The starting design was a 91-residue minibinder that laid two helices against a helical surface of its target, a tetratricopeptide repeat protein from Gammaproteobacteria.

Target sequence: MRTRINEAILLRKRGSHKESRQLLRTVLANSFYAASAHLNIAWSYDNEGKEQQAIEHYRLALKGPLSPNERFDALFGLASTYRSLGCYEDALDYFQQTITEFPSNLETQPFYAMCLYPFNLKMQVSISENYP

Starting design: MDKAIEFLMKAFRQAEEILARALKEYEREKDKKKDGDDDDEDDVEEAEDNLLFLMRHAQKAFRNSQEEIKEFKEVEEYEEDDDDDDDRDDE

This is the structural model for those sequences.
Amino acid sequence: MRTRINEAILLRKRGSHKESRQLLRTVLANSFYAASAHLNIAWSYDNEGKEQQAIEHYRLALKGPLSPNERFDALFGLASTYRSLGCYEDALDYFQQTITEFPSNLETQPFYAMCLYPFNLKMQVSISENYP
Amino acid sequence: MDKAIEFLMKAFRQAEEILARALKEYEREKDKKKDGDDDDEDDVEEAEDNLLFLMRHAQKAFRNSQEEIKEFKEVEEYEEDDDDDDDRDDE
Repeated sequence: MRTRINEAILLRKRGSHKESRQLLRTVLANSFYAASAHLNIAWSYDNEGKEQQAIEHYRLALKGPLSPNERFDALFGLASTYRSLGCYEDALDYFQQTITEFPSNLETQPFYAMCLYPFNLKMQVSISENYP
Repeated sequence: MDKAIEFLMKAFRQAEEILARALKEYEREKDKKKDGDDDDEDDVEEAEDNLLFLMRHAQKAFRNSQEEIKEFKEVEEYEEDDDDDDDRDDE
């Protein structure tokens, strides 16, 4: 199972996204590796700019066992992808969770800060138009 | 608004510093592989994966910021009543 995940990662790196996901789907029946497979499926969709599909699989990955590095990647990726969809409140929540769970990892901080920009501007526009 | 753009630009600079550190770590691992044993191949791959991860997310974040700046400038022009806009994202 881990070997299949590693092969799928190589396929993704080559740009063979559909083939990568096909291989990862053969892993989903194994509850021990399913979360890692979902994470890599999400990453494949994310690289293709298919944000809705990526979010679905990031969320599924977070329901199962992930290594600390995999969990960081899932939370960060989920937050970043929500931002791409304009879902800024959800994005900030997951960036904040990433910072809370991984406080010594400074990589999240500038991305969290970048997401505050559109979040705050959208709030002001809503107020200026007067009503929710 | 100028303060919001300054804040955003500071965040961009910080993201670039993160990328630069990831690149240096990747190059450091490559140099250790030349001097080290075969186990260093996994360390090089891990550093490369981290670099590519950050590069992809940074590229996406920068593009998103460009689109958001354009979007909110158009709205700001319709609704500008004073010289200074507050930070206004709320959703």

The binder's first helix made mostly nonpolar contacts along the target's Pro110, Ala113, Met114 and Tyr117. Its second helix set Phe53 and His57 against aromatic side chains and formed salt bridges with the target's Lys13, Asp46 and Arg83. All structures and effects on binding described here were computed, not measured. Each round mutated the template, meaning the best design so far, and was compared with it.

## Round 1: D87A

D87A scored about level with the template and was not kept. Neither aspartate nor alanine made steady contact with the target from this binder loop, which probably explains why the charge mattered little.

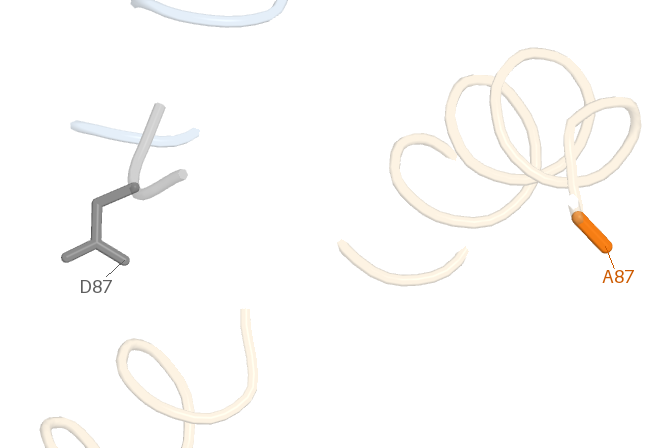
D87A, with no target residue near enough to draw; close-ups show the old side chain in gray, the new in orange and target residues in blue. The close-ups each come from a single predicted structure, whose polar contacts are dashed; only those that persist from model to model count as bonds in the text.

## Round 2: A15G and R88H

Together, A15G and R88H were computed to be strongly unfavorable, and no reliable complex was predicted. The binder's Ala15 had rested on the target's Pro110, whereas its loop residue Arg88 had no lasting contact. Glycine removes a methyl group and tends to destabilize helices, making A15G the likelier cause, although it was not tested alone.

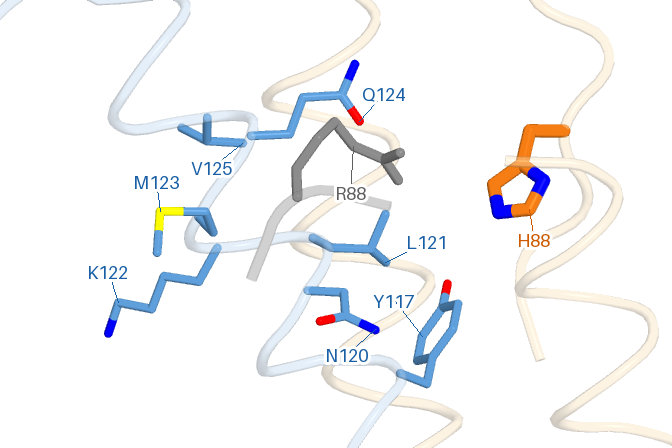
R88H, overlaid on the template's pose, with target residues including Tyr117, Leu121 and Lys122.

## Round 3: H57L

H57L scored far below the template, leaving the binder's placement uncertain. His57, in the second helix, had packed against the target's Phe76 and Phe111 while hydrogen bonding to Ser80. Leucine offers neither a flat ring nor a polar group, and the site may need both.

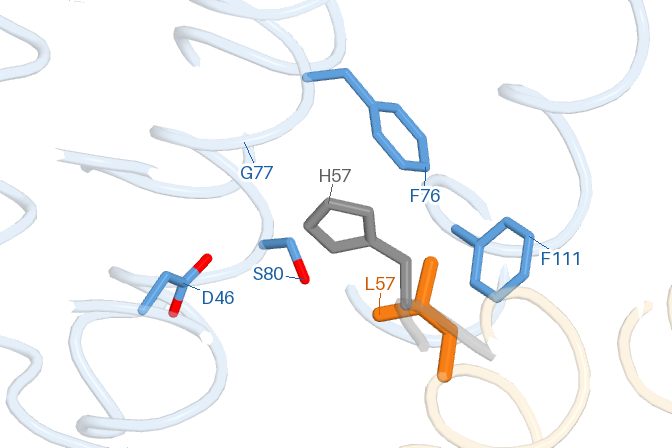
H57L with the target's Phe76, Ser80 and Phe111.

## Round 4: L8M

The first-helix mutation L8M was computed to be highly unfavorable. Leucine had touched the target's Met114 and Tyr117, but methionine retained only Met114. The binder's Ile5 also lost Tyr117, and its Phe7 lost Leu116, suggesting that leucine's compact, branched shape helped seat this end of the helix.

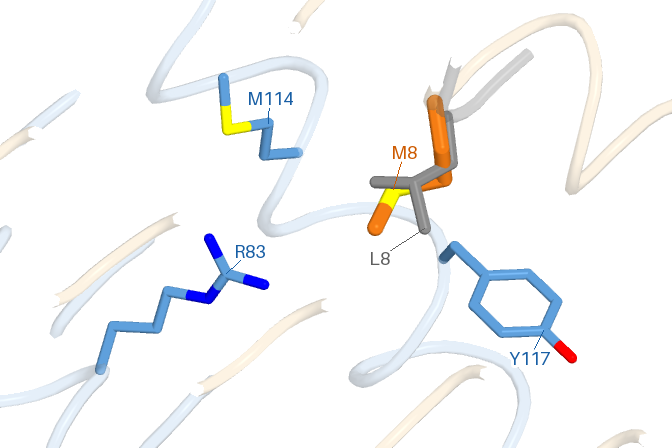
L8M with the target's Arg83, Met114 and Tyr117.

## Round 5: S65W

With S65W, the design scored far below the template and had no dependable predicted arrangement. Ser65, in the second helix, had hydrogen bonded to the target's Arg83. There was probably too little room for tryptophan's large ring system.

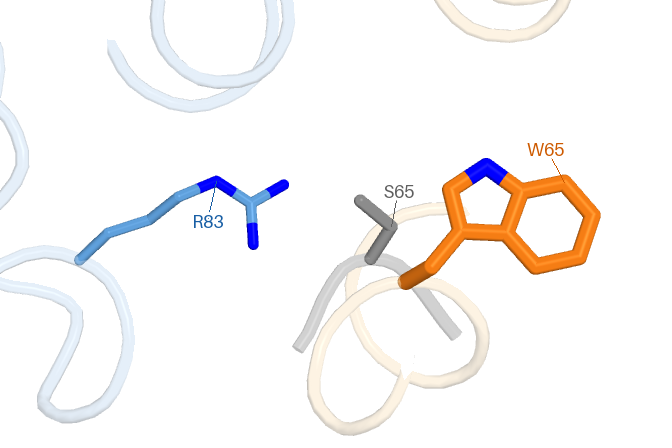
S65W beside the target's Arg83.

## Round 6: R56F

R56F was computed to be favorable, and the variant became the template. In the second helix, arginine had packed against and hydrogen bonded to the target's Asn47. Phenylalanine gave up that bond but lay across both Asp46 and Asn47. A rigid ring may cover this polar patch more effectively than a flexible, charged chain.

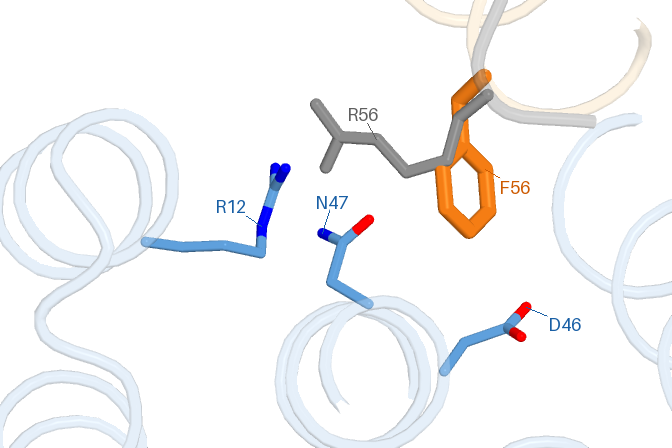
R56F with the target's Arg12, Asp46 and Asn47.

## Round 7: F53G and A58E

Combining F53G with A58E scored far below the template. The binder's Phe53 had nestled among the target's Trp43, Phe72, Asp73 and Phe76, and glycine held none of these contacts. Glu58 only grazed the target's Phe111, against which alanine had packed, and the binder's His57 lost its hydrogen bond to Ser80. Either the vacated aromatic site or a charge beside a nonpolar ring could have been responsible.

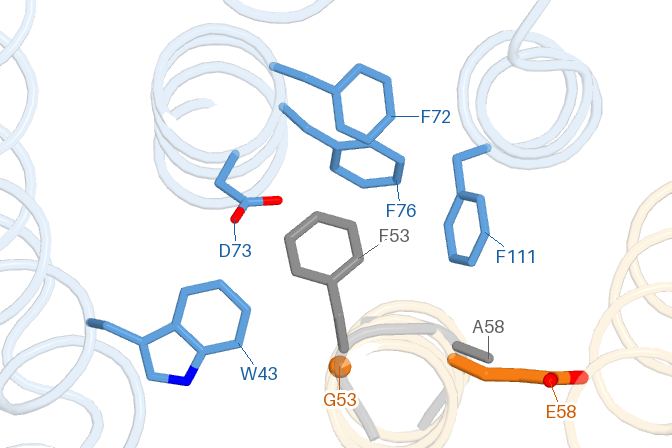
F53G and A58E with the target's Trp43, Phe72, Asp73, Phe76 and Phe111.

## Round 8: L8F and Q14N

The pair L8F and Q14N was computed to be unfavorable. The binder's Phe8 kept leucine's contacts with the target's Met114 and Tyr117 and added Pro118, but the shorter Asn14 scarcely reached Pro110, where glutamine had packed. As with L8M, the binder's Ile5 lost Tyr117. This hinted again that leucine fitted best, though Q14N may have shared the cost.

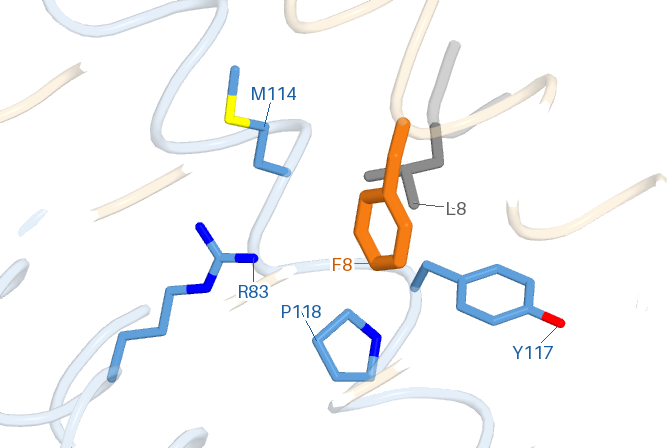
L8F with the target's Met114, Tyr117 and Pro118.

## Round 9: A4D and K60R

A4D with K60R scored above the template, and both mutations were carried forward. The binder's Asp4 lay against the target's Tyr117, as alanine had. Its Lys60 had formed a salt bridge with the target's Asp46 and a hydrogen bond to Ser80. Arg60 kept both, adding a salt bridge to Glu51 and a hydrogen bond to Thr81. Arginine's broad guanidinium group can engage several oxygen atoms at once, a plausible source of the gain, although the mutations were not separated.

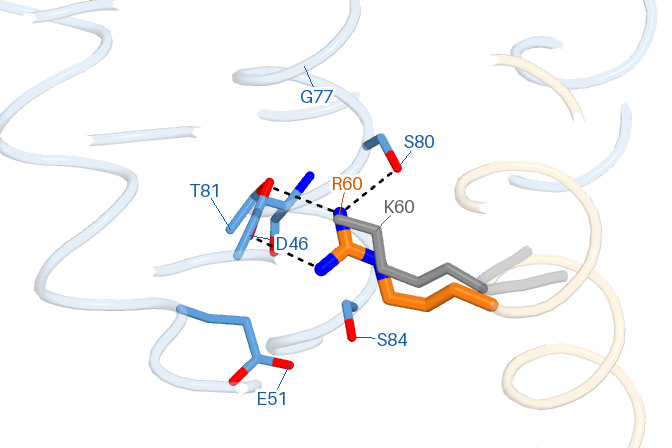
K60R with the target's Asp46, Glu51, Ser80, Thr81 and Ser84.

## Round 10: R60Q and F62I

Introducing R60Q and F62I was computed to be unfavorable. The binder's neutral Gln60 hydrogen bonded to the target's Ser80 and Ser84 but could not replace the salt bridges to Asp46 and Glu51. Its Ile62 lacked the contact that phenylalanine had made with Met114. Lost charge pairing and lost packing may both have contributed.

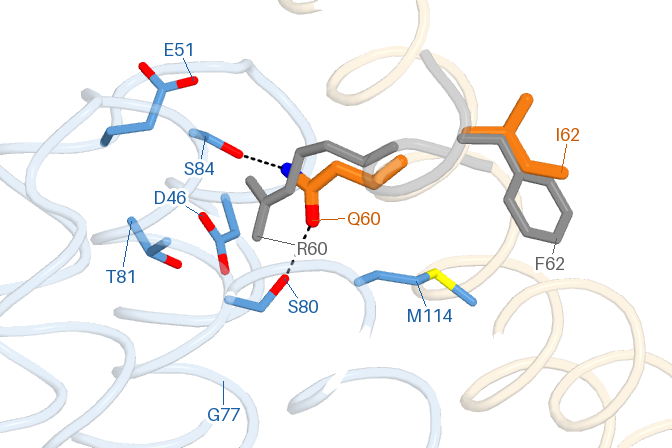
R60Q and F62I with target residues including Asp46, Glu51, Ser80, Ser84 and Met114.

## Round 11: E68D and K73N

E68D and K73N together were computed to be roughly neutral, so the template stood. The binder's shorter Asp68 preserved the salt bridge to the target's Arg83 and the packing on Pro118, while trading glutamate's contacts with Tyr88 for one with Tyr117. Binder position 73 stayed clear of the target. Retaining the charge pair may have been enough.

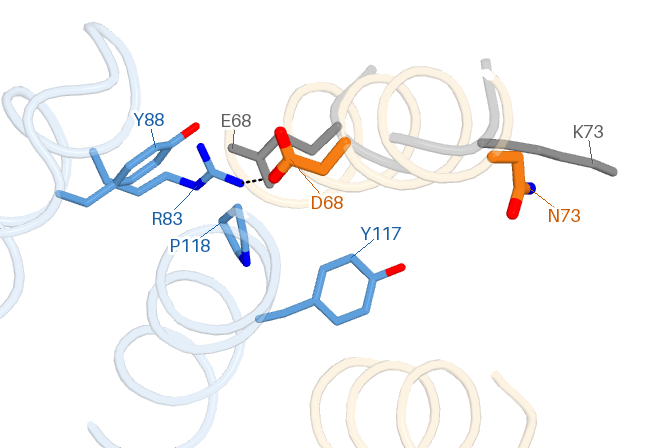
E68D and K73N with the target's Arg83, Tyr88, Tyr117 and Pro118.

## Round 12: E46A and S65G

The variant carrying E46A and S65G scored much like the template and was set aside. Binder position 46 had no steady target contact before or after, and Gly65 lost serine's hydrogen bond to the target's Arg83. That bond appeared dispensable, supporting the view that tryptophan had suffered from its bulk.

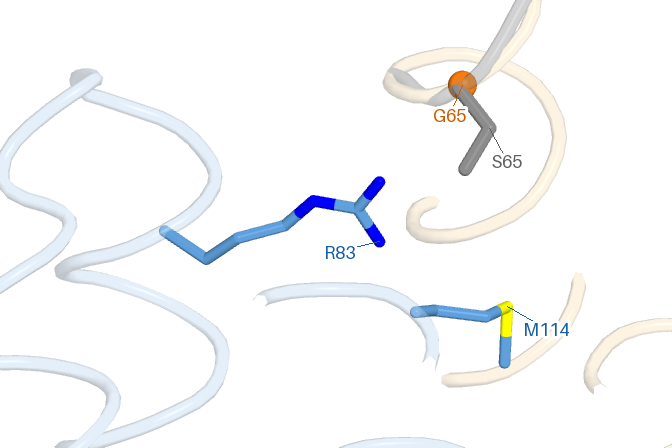
S65G with the target's Arg83 and Met114.

## Round 13: F53E

F53E was computed to be severely unfavorable, and the binder could not be placed with confidence. It exchanged the ring lying among the target's Trp43, Phe72 and Phe76 for a carboxylate, which would be costly to bury and could repel the target's Asp73. Unlike round 7, this round isolated the importance of Phe53.

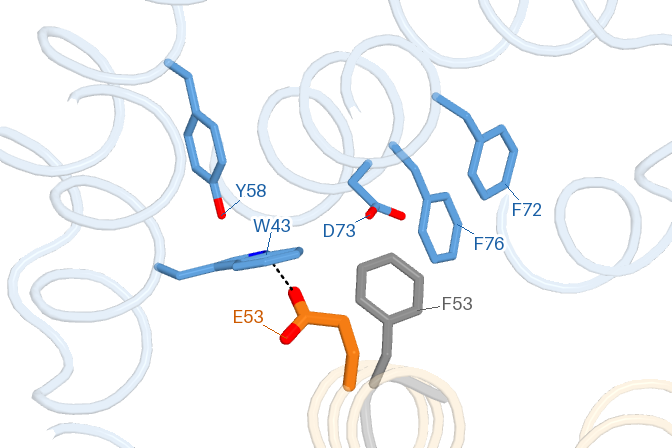
F53E with the target's Trp43, Phe72, Asp73 and Phe76.

## Round 14: D49E and N50Y

D49E paired with N50Y scored on a par with the template and was not adopted. The binder's Glu49 maintained aspartate's salt bridge to the target's Lys13. Its Tyr50 hydrogen bonded to Glu107, which asparagine had only brushed in the template. The new bond brought no evident gain, perhaps because water competes well for such polar groups.

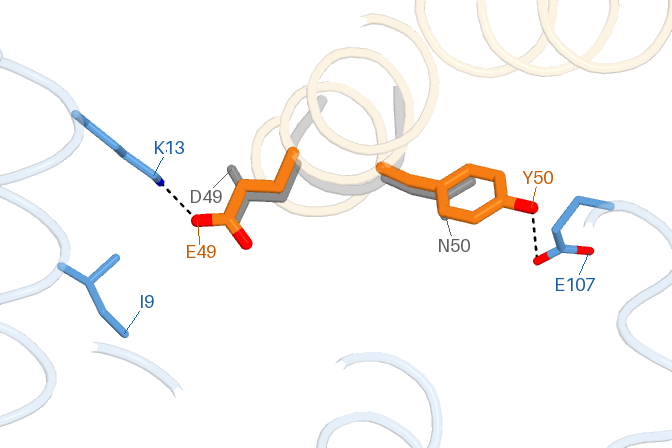
D49E and N50Y with the target's Ile9, Lys13 and Glu107.

## Round 15: S65Q and I69Y

Together, S65Q and I69Y scored below the template. The binder's Gln65 lost serine's hydrogen bond to the target's Arg83, and its Tyr69 made only glancing contact with Tyr117, where isoleucine had packed. In the first helix, Ile5, Leu8 and Ile18 also lost contacts. The larger side chains may have shifted the binder, though their separate effects were unknown.

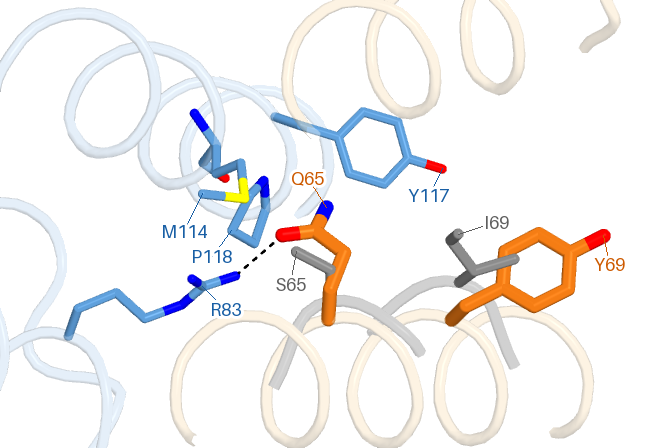
S65Q and I69Y with the target's Arg83, Met114, Tyr117 and Pro118.

## Round 16: N64L

N64L was computed to make little difference, and the template was retained. Leucine packed against the target's Arg83 and Ser84 as the binder's asparagine had, suggesting that size mattered more than polarity here.

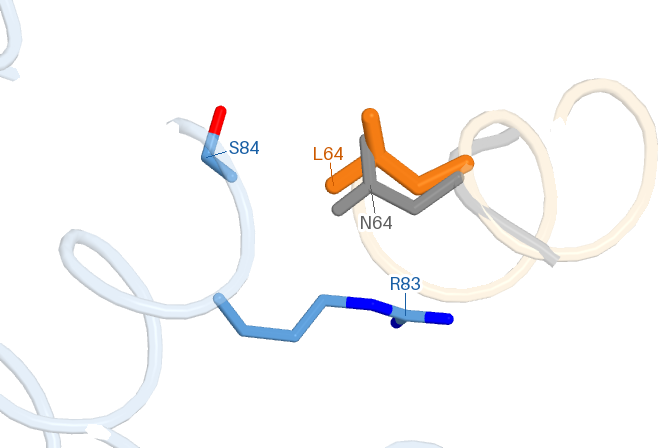
N64L with the target's Arg83 and Ser84.

## The final design and the target's preferences

The best design came from round 9 and carried A4D, R56F and K60R. It scored above the starting design, with a confidently predicted interface.

Final design: MDKDIEFLMKAFRQAEEILARALKEYEREKDKKKDGDDDDEDDVEEAEDNLLFLMFHAQRAFRNSQEEIKEFKEVEEYEEDDDDDDDRDDE

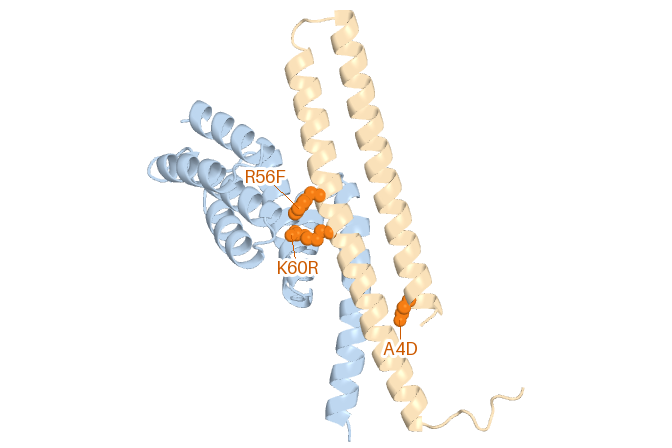
The final complex, with the target in pale blue, the binder in pale orange and the mutated side chains as orange spheres.

The predictions favored a second helix with Phe53 in the target's aromatic cluster, Phe56 across Asp46 and Asn47, and His57 combining ring packing with a hydrogen bond to Ser80. In the first helix, they favored Leu8 against Met114 and Tyr117. Evidence from paired mutations also supported arginine at binder position 60, facing the target's Asp46 and Glu51, and keeping Ala15, Ala58, Phe62 and Ile69 against nonpolar surfaces.

Either acidic residue appeared acceptable at binder positions 49 and 68, opposite the target's Lys13 and Arg83, and position 64 tolerated leucine. The changes to avoid, by these predictions, were removing the ring or adding charge at binder position 53, substituting leucine for His57, reshaping Leu8, and placing a bulky side chain at position 65.